A minibinder for scallop L-dopachrome isomerase

The surface this binder covers is a stretch of β-sheet, with a neighbouring helix and loops, on L-dopachrome isomerase from the Pectinidae, or scallops. The 69-residue binder lays a strand along the sheet's edge and two helices against its face. All structures and binding effects here are computed, not measured.

Target sequence: MTITKLAIVVRTNVPKSAIQKDFLGQLSSYLAKKYKTETQHVVLEIHGDIMMIRGGQTTPMLNMNIYHNCDMITQATKHDDAGTIAKFVNESVSIPVDRVLVLFFDTRKCT

Starting binder: MSEEERKQARKLMKNADGYLYYNGRFIKLTLEDDDDDEESDISYEEFMRILRRSMPDAARILRLFDEDQ

Each mutant is made from the incumbent, the best design so far, and compared with it. Target residues are marked as such; all others are the binder's.

1. Asp57, in the second helix, forms a salt bridge with target Arg11. Does the D57I mutant retain less affinity than the starting design? Prediction: Yes, far less. The model cannot place it reliably on the target. Isoleucine is branched and nonpolar, and this position may need a short, acidic side chain.

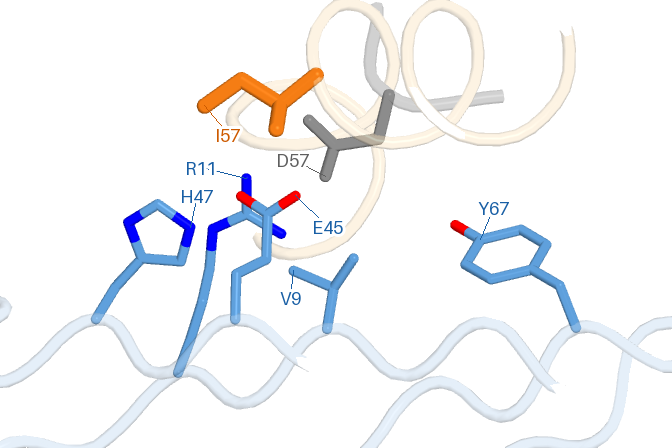
D57I overlaid on the earlier pose near target Val9, Arg11 and Tyr67, with the old side chain gray, the new one orange and target residues blue. Only one of the repeated predictions is pictured each time, with dashes for its possible hydrogen bonds; a bond that most other predictions lack is treated as absent in the text.

2. Phe26, in the second strand, rests on His79, Ala82 and Gly83 of the target's helix. Would the binder bind better or worse after F26W? Prediction: Better. Tryptophan meets the same residues, and its larger ring probably covers more of the flat patch left by the small alanine and glycine. This mutant becomes the incumbent.

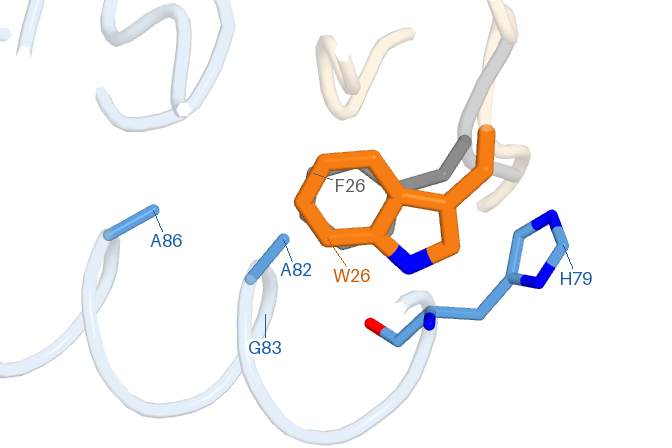
F26W beside target His79, Ala82, Gly83 and Ala86.

3. Gln8, in the first helix, grazes target Cys110. In the first strand, Tyr21 touches target Val97, while Asp17 hydrogen-bonds to target Gln75, forms a salt bridge with target Lys78 and pairs backbones with target Phe104. Can I order Q8R, D17E and Y21L together without worrying about losing binding? Prediction: Yes, binding should improve. Arg8 sits more firmly on target Cys110, Glu17 keeps all those polar links, and Leu21 brushes target Val97 and Asp98. Ile42 also reaches target Leu101. No swap can be credited alone, and all three carry forward.

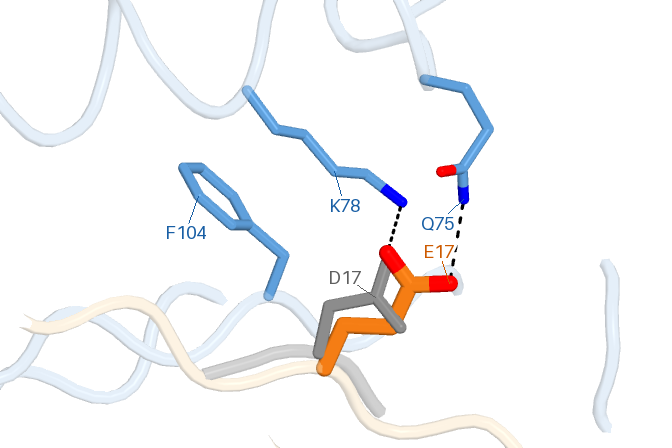
D17E with target Gln75, Lys78 and Phe104.

4. Lys11, in the first helix, lies against target Cys110 and Thr111. In the second helix, Glu46 forms a salt bridge with target Arg54, and Arg53 sits by the like-charged target Arg11. Does combining K11S, E46N and R53E weaken the interaction? Prediction: No, it is essentially unaffected. Ser11 keeps a hydrogen bond to the backbone of target Thr111, and Glu53 only skims target Arg11. Asn46 loses the salt bridge, but Asp41 takes it up, so losses and gains may cancel. The incumbent stays.

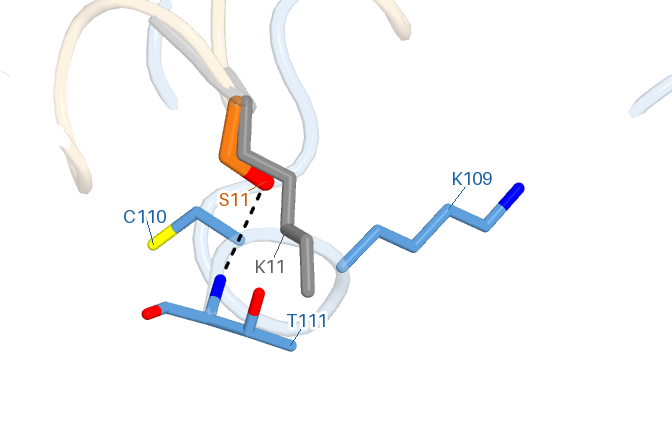
K11S near target Lys109, Cys110 and Thr111.

5. Ile42, in a loop, leans on target Leu101. Which direction does affinity move with I42V? Prediction: Nowhere much. Valine, one carbon shorter, touches target Arg54 instead. The loop seems to accept either branched side chain, and the incumbent keeps isoleucine.

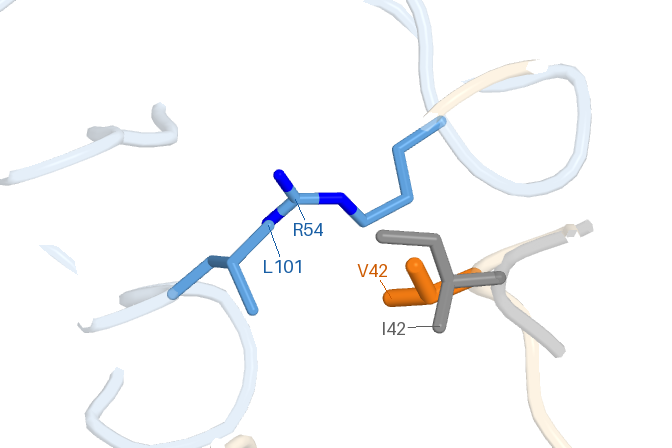
I42V with target Arg54 and Leu101.

6. Glu17 links to target Gln75, Lys78 and Phe104, Gly18 lightly meets the target strand from Leu101 to Leu103, and Arg53 adjoins target Arg11. Does the set E17I, G18W and R53Q raise, lower or preserve binding? Prediction: It lowers it greatly. The binder shifts, none of the new residues holds a steady contact, and Tyr19 leaves target His79. Removing the acid while adding a bulky ring next door plausibly disrupts the strand pairing, though the effects cannot be separated.

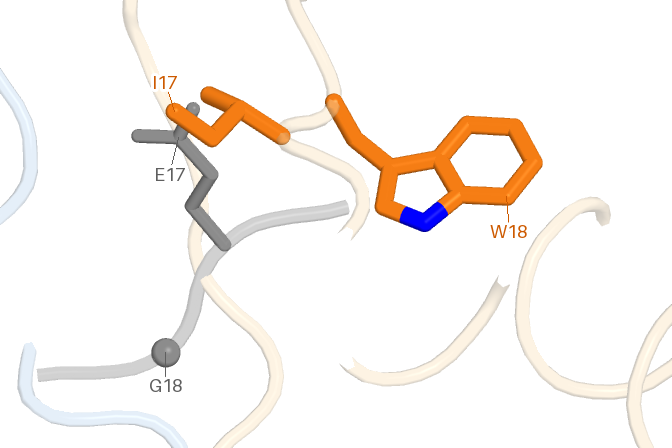
E17I and G18W, with the old binder overlaid on the new pose and no target residue near enough to draw.

7. Gly18 lies along the target's edge strand, while Glu46 and Arg60 of the second helix form salt bridges with target Arg54 and Glu45, respectively. Does the G18N, E46K, R60H mutant retain less affinity than the incumbent? Prediction: Yes, much less. No dependable bound arrangement emerges. Asparagine may crowd the strand, lysine could repel target Arg54, and the shorter, mostly neutral histidine is a poor partner for target Glu45. Any of these could be responsible.

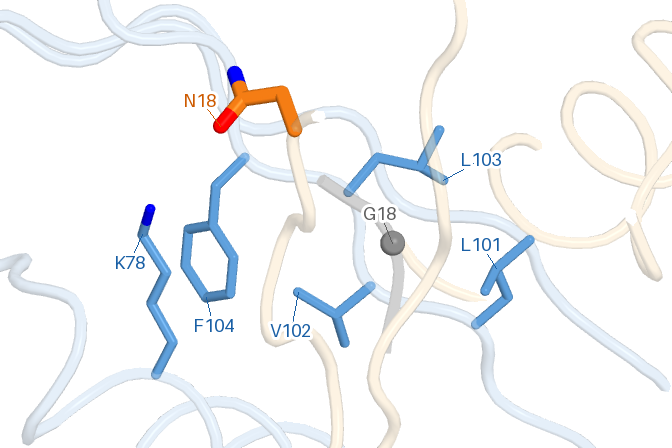
G18N overlaid on the earlier pose, by target Lys78 and Leu101 through Phe104.

8. Ala16, in a loop, touches target Phe105, and Leu21 brushes target Val97 and Asp98. Phe65, in the second helix, nestles among target Lys5 to Ala7, Tyr67 to Asn69, and Thr107. Would the binder bind better or worse after A16I, L21A and F65Y? Prediction: Much worse, apparently. Its placement becomes uncertain. Phe65's snug site may not suit an added hydroxyl, or isoleucine may be too large at position 16, but neither swap is tested alone.

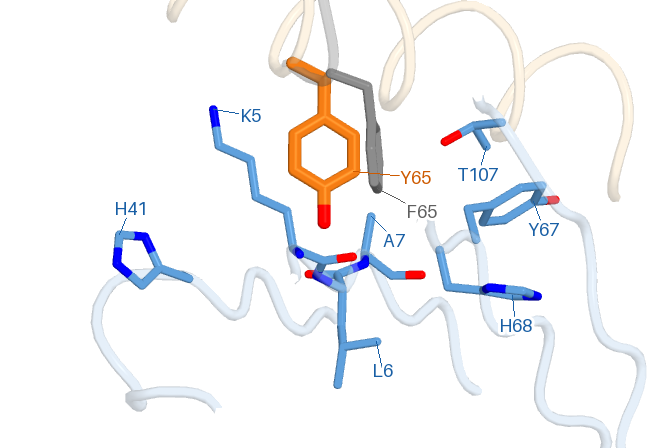
F65Y among target Lys5, Leu6, Ala7, Tyr67, His68 and Thr107.

9. Glu17 offers its carboxylate to target Gln75 and Lys78. Can I order E17R without worrying about losing binding? Prediction: No, binding likely drops. Arginine keeps the backbone hydrogen bond to target Phe104 but loses both side-chain links. A positive charge probably sits poorly beside the lysine, which fits aspartate and glutamate both serving here.

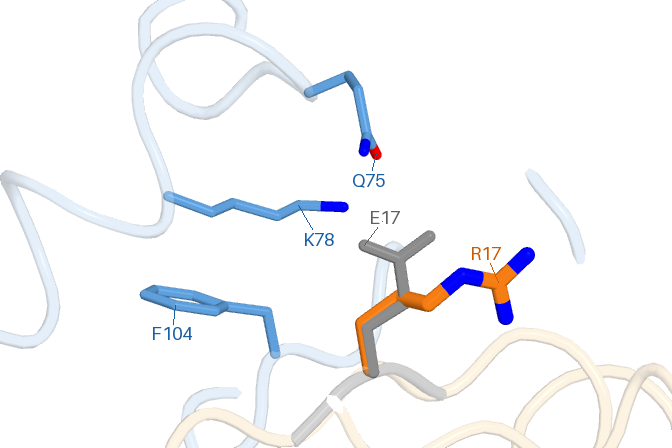
E17R with target Gln75, Lys78 and Phe104.

10. Leu62, in the second helix, contacts target Thr107 and Cys110. Does L62V weaken the interaction? Prediction: No, it stays about the same. Valine still reaches the cysteine, and Leu12 picks up the threonine, perhaps compensating for the shorter side chain. The incumbent is unchanged.

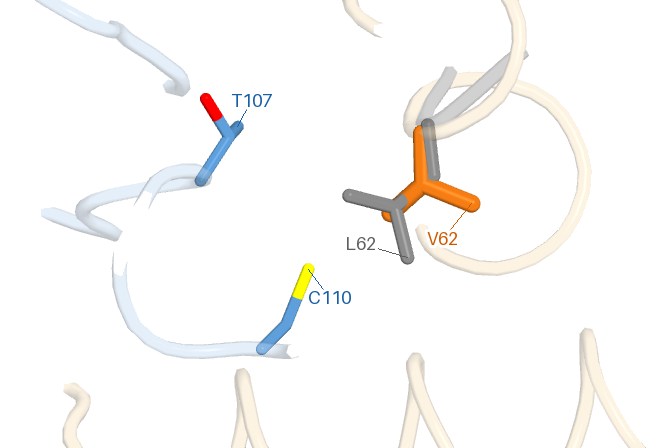
L62V beside target Thr107 and Cys110.

11. Phe47, in the second helix, rests against target Leu103. Which direction does affinity move with F47E? Prediction: Downward. Glutamate finds no lasting partner, and Ile50 and Leu51 lose target Leu103 and Phe105, although Leu29 and Leu31 gain contacts on the sheet. A charge in this oily cluster probably unsettles how the helix sits.

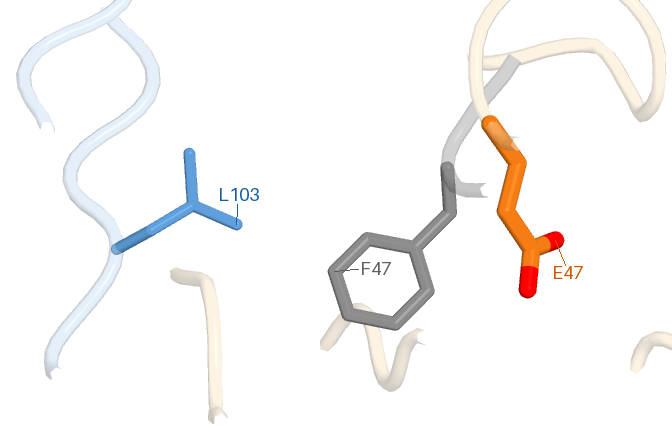
F47E next to target Leu103.

12. Asn15, in the first helix, hydrogen-bonds to the backbone of target Lys109. On the strands, Leu20 touches target Arg99 and Leu101, and Trp26 covers target His79, Ala82 and Gly83. Do N15D, L20W and W26Y together raise, lower or preserve binding? Prediction: They lower it. Asp15 loses the hydrogen bond, Trp20 trades target Arg99 for Arg54, and Tyr26 no longer reaches target Ala82. Losing an amide donor and shrinking the ring at position 26 could both contribute.

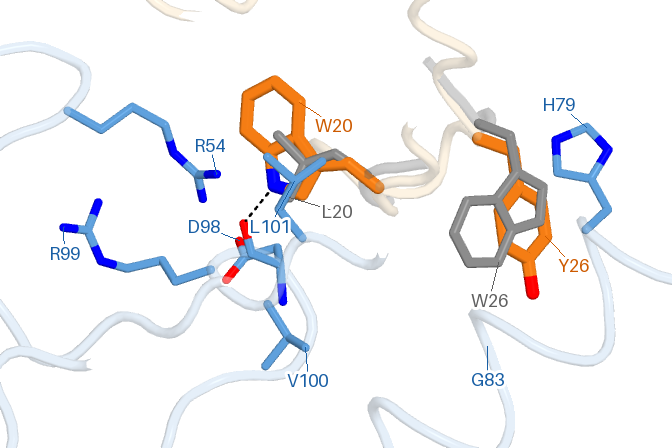
L20W and W26Y with target Arg54, His79, Gly83, Arg99 and Leu101.

13. Gly18 only skims target Leu101 to Leu103, Leu20 meets target Arg99 and Leu101, and Asp37, in a loop, has no regular partner on the target. Does the G18A, L20I, D37T mutant retain less affinity than the incumbent? Prediction: No, it holds more. Ala18 settles on target Leu103, Ile20 contacts target Arg54, Val100 and Leu101, and Trp26 gains target Val97. Thr37 stays out of contact, while Glu46 loses its salt bridge and Phe47 and Ile50 leave target Leu103. A methyl group filling a small gap and a strand-favoring isoleucine may both help, though neither is isolated. This mutant is the new incumbent.

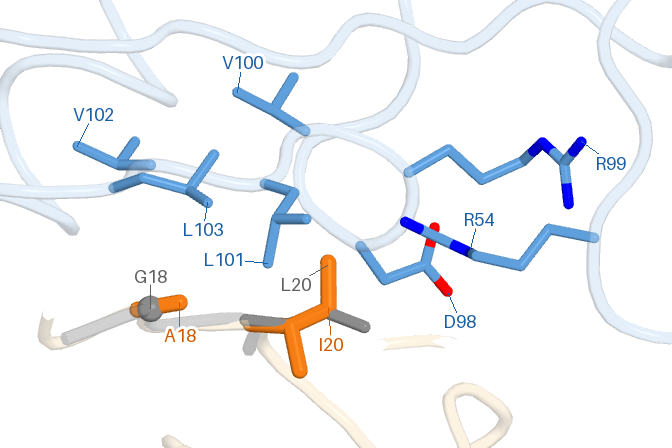
L20I and G18A with target Arg54 and Asp98 through Leu103.

14. Asp57 now makes only glancing contact with target Val9 and Tyr67. Would the binder bind better or worse after D57E? Prediction: Far worse. The model finds no convincing way to dock it, although the charge is unchanged. Such light contacts do not explain the result. Since isoleucine also fares badly here, aspartate's particular size and shape may matter, perhaps to the binder's own helix.

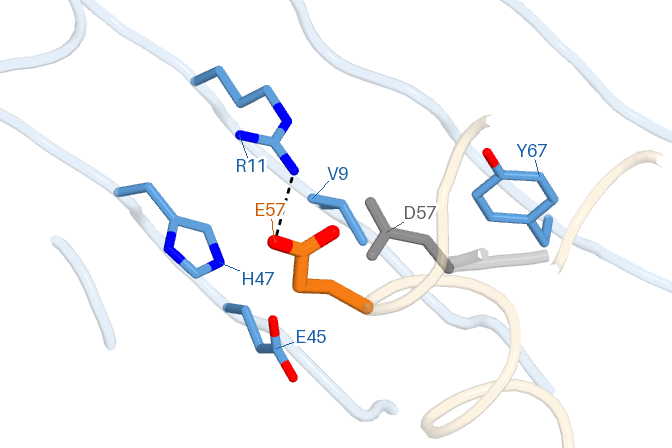
D57E near target Val9, Arg11, Glu45 and Tyr67.

15. Lys11 lies on target Cys110 and Thr111, Asp57 grazes target Val9 and Tyr67, and Asp68, in the tail, has no steady partner. Can I order K11I, D57E and D68N without worrying about losing binding? Prediction: No, binding likely falls sharply. The complex cannot be modelled with confidence. D57E alone has the same effect, so little is learned about the other swaps.

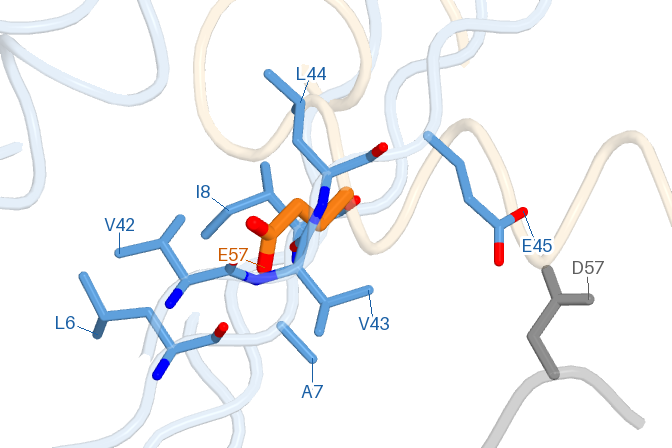
D57E overlaid on the earlier pose, with target Leu6 to Ile8 and Val42 to Glu45.

16. Lys11 and Asp57 have those same contacts, and Arg52, in the second helix, makes no lasting contact with the target. Does combining K11I, R52E and D57E weaken the interaction? Prediction: Yes, severely. Again the binder has no trustworthy position. D57E is probably enough to account for this, and the accompanying swaps do not rescue it.

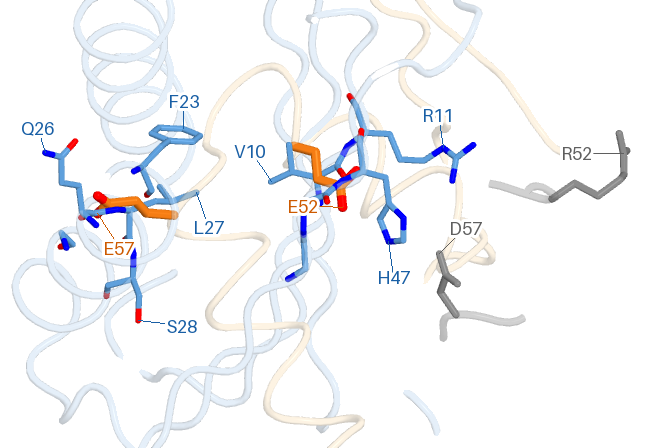
D57E and R52E overlaid on the earlier pose, with target residues including Arg11, Phe23, Glu45 and His47.

17. Lys11 touches target Cys110 and Thr111, Ala18 sits on target Leu103, and Ser54, in the second helix, hydrogen-bonds to target Asn65. Which direction does affinity move with K11L, A18K and S54N? Prediction: Steeply downward. No reliable binding mode appears. Like the earlier mutants with tryptophan or asparagine at position 18, this one may crowd the paired strands, but all carry other swaps. Replacing the small serine could also cost its hydrogen bond.

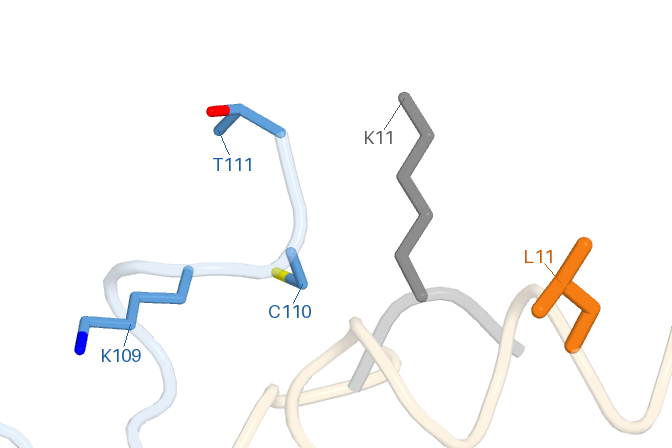
K11L overlaid on the earlier pose, beside target Lys109, Cys110 and Thr111.

18. Met13, in the first helix, rests on target Phe105, Ile20 meets target Arg54, Val100 and Leu101, and Phe65 fills the site around target Ala7 and Tyr67. Do M13D, I20L and F65M together raise, lower or preserve binding? Prediction: They lower it greatly. The model is unsure where this mutant sits. Earlier incumbents carry Leu20, so the likelier causes are a charge against the target's phenylalanine or the loss of the ring at position 65.

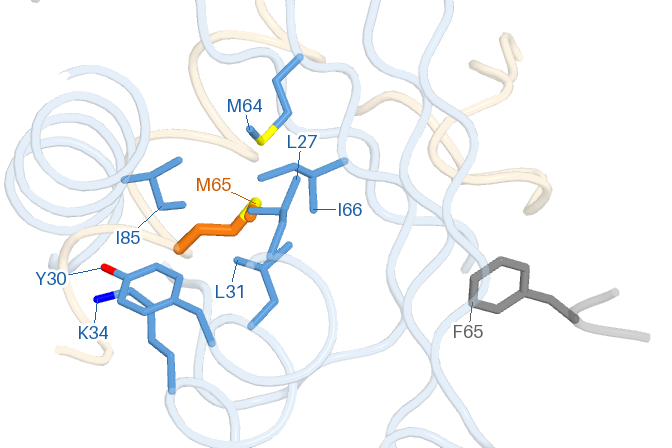
F65M overlaid on the earlier pose, with target residues including Leu27, Tyr30, Leu31 and Ile66.

The best design overall is mutant 13, carrying Q8R, D17E, G18A, L20I, Y21L, F26W and D37T. It is predicted to bind far better than the starting design, with a confidently modelled interface.

Final binder: MSEEERKRARKLMKNAEAYILYNGRWIKLTLEDDDDTEESDISYEEFMRILRRSMPDAARILRLFDEDQ

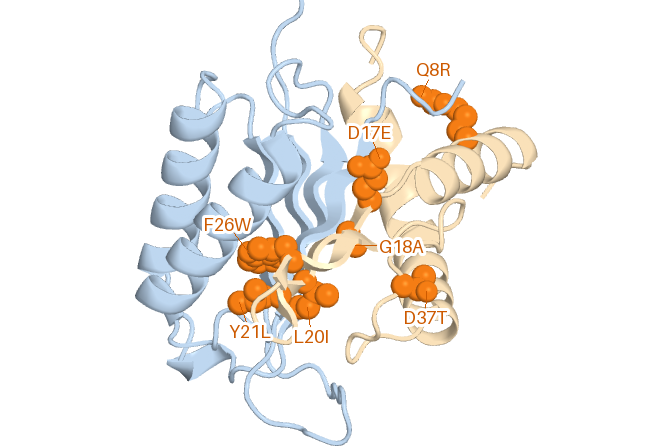
The whole final complex, with the target pale blue, the binder pale orange and side chains that differ from the start as orange spheres.

What does this target want from a binder? The predictions favor a strand whose positions 17 and 19 pair with the backbones of target Phe104 and Val102. Along it they favor an acid at 17 for target Gln75 and Lys78, a small residue such as alanine at 18, and an aliphatic one such as isoleucine at 20. Tyr19 and Trp26 cover the target's helix, and tryptophan at 26 is the one gain traced to a single swap.

On the sheet's face, the favored design keeps Leu12, Met13, Ala16 and Leu51 around target Phe105, and Ile61 and Phe65 by target Ala7 and Tyr67. Polar links run from Ser54 to target Asn65, Arg60 to target Glu45, and Asp41 to target Arg54. These roles rest on modelled contacts and, at most, combined swaps. Positions 42 and 62 tolerate valine.

The predictions argue against replacing Asp57, even with glutamate, and against a positive charge at 17 or an acid at 47. Less certainly, they discourage anything larger than alanine at 18 and any departure from phenylalanine at 65.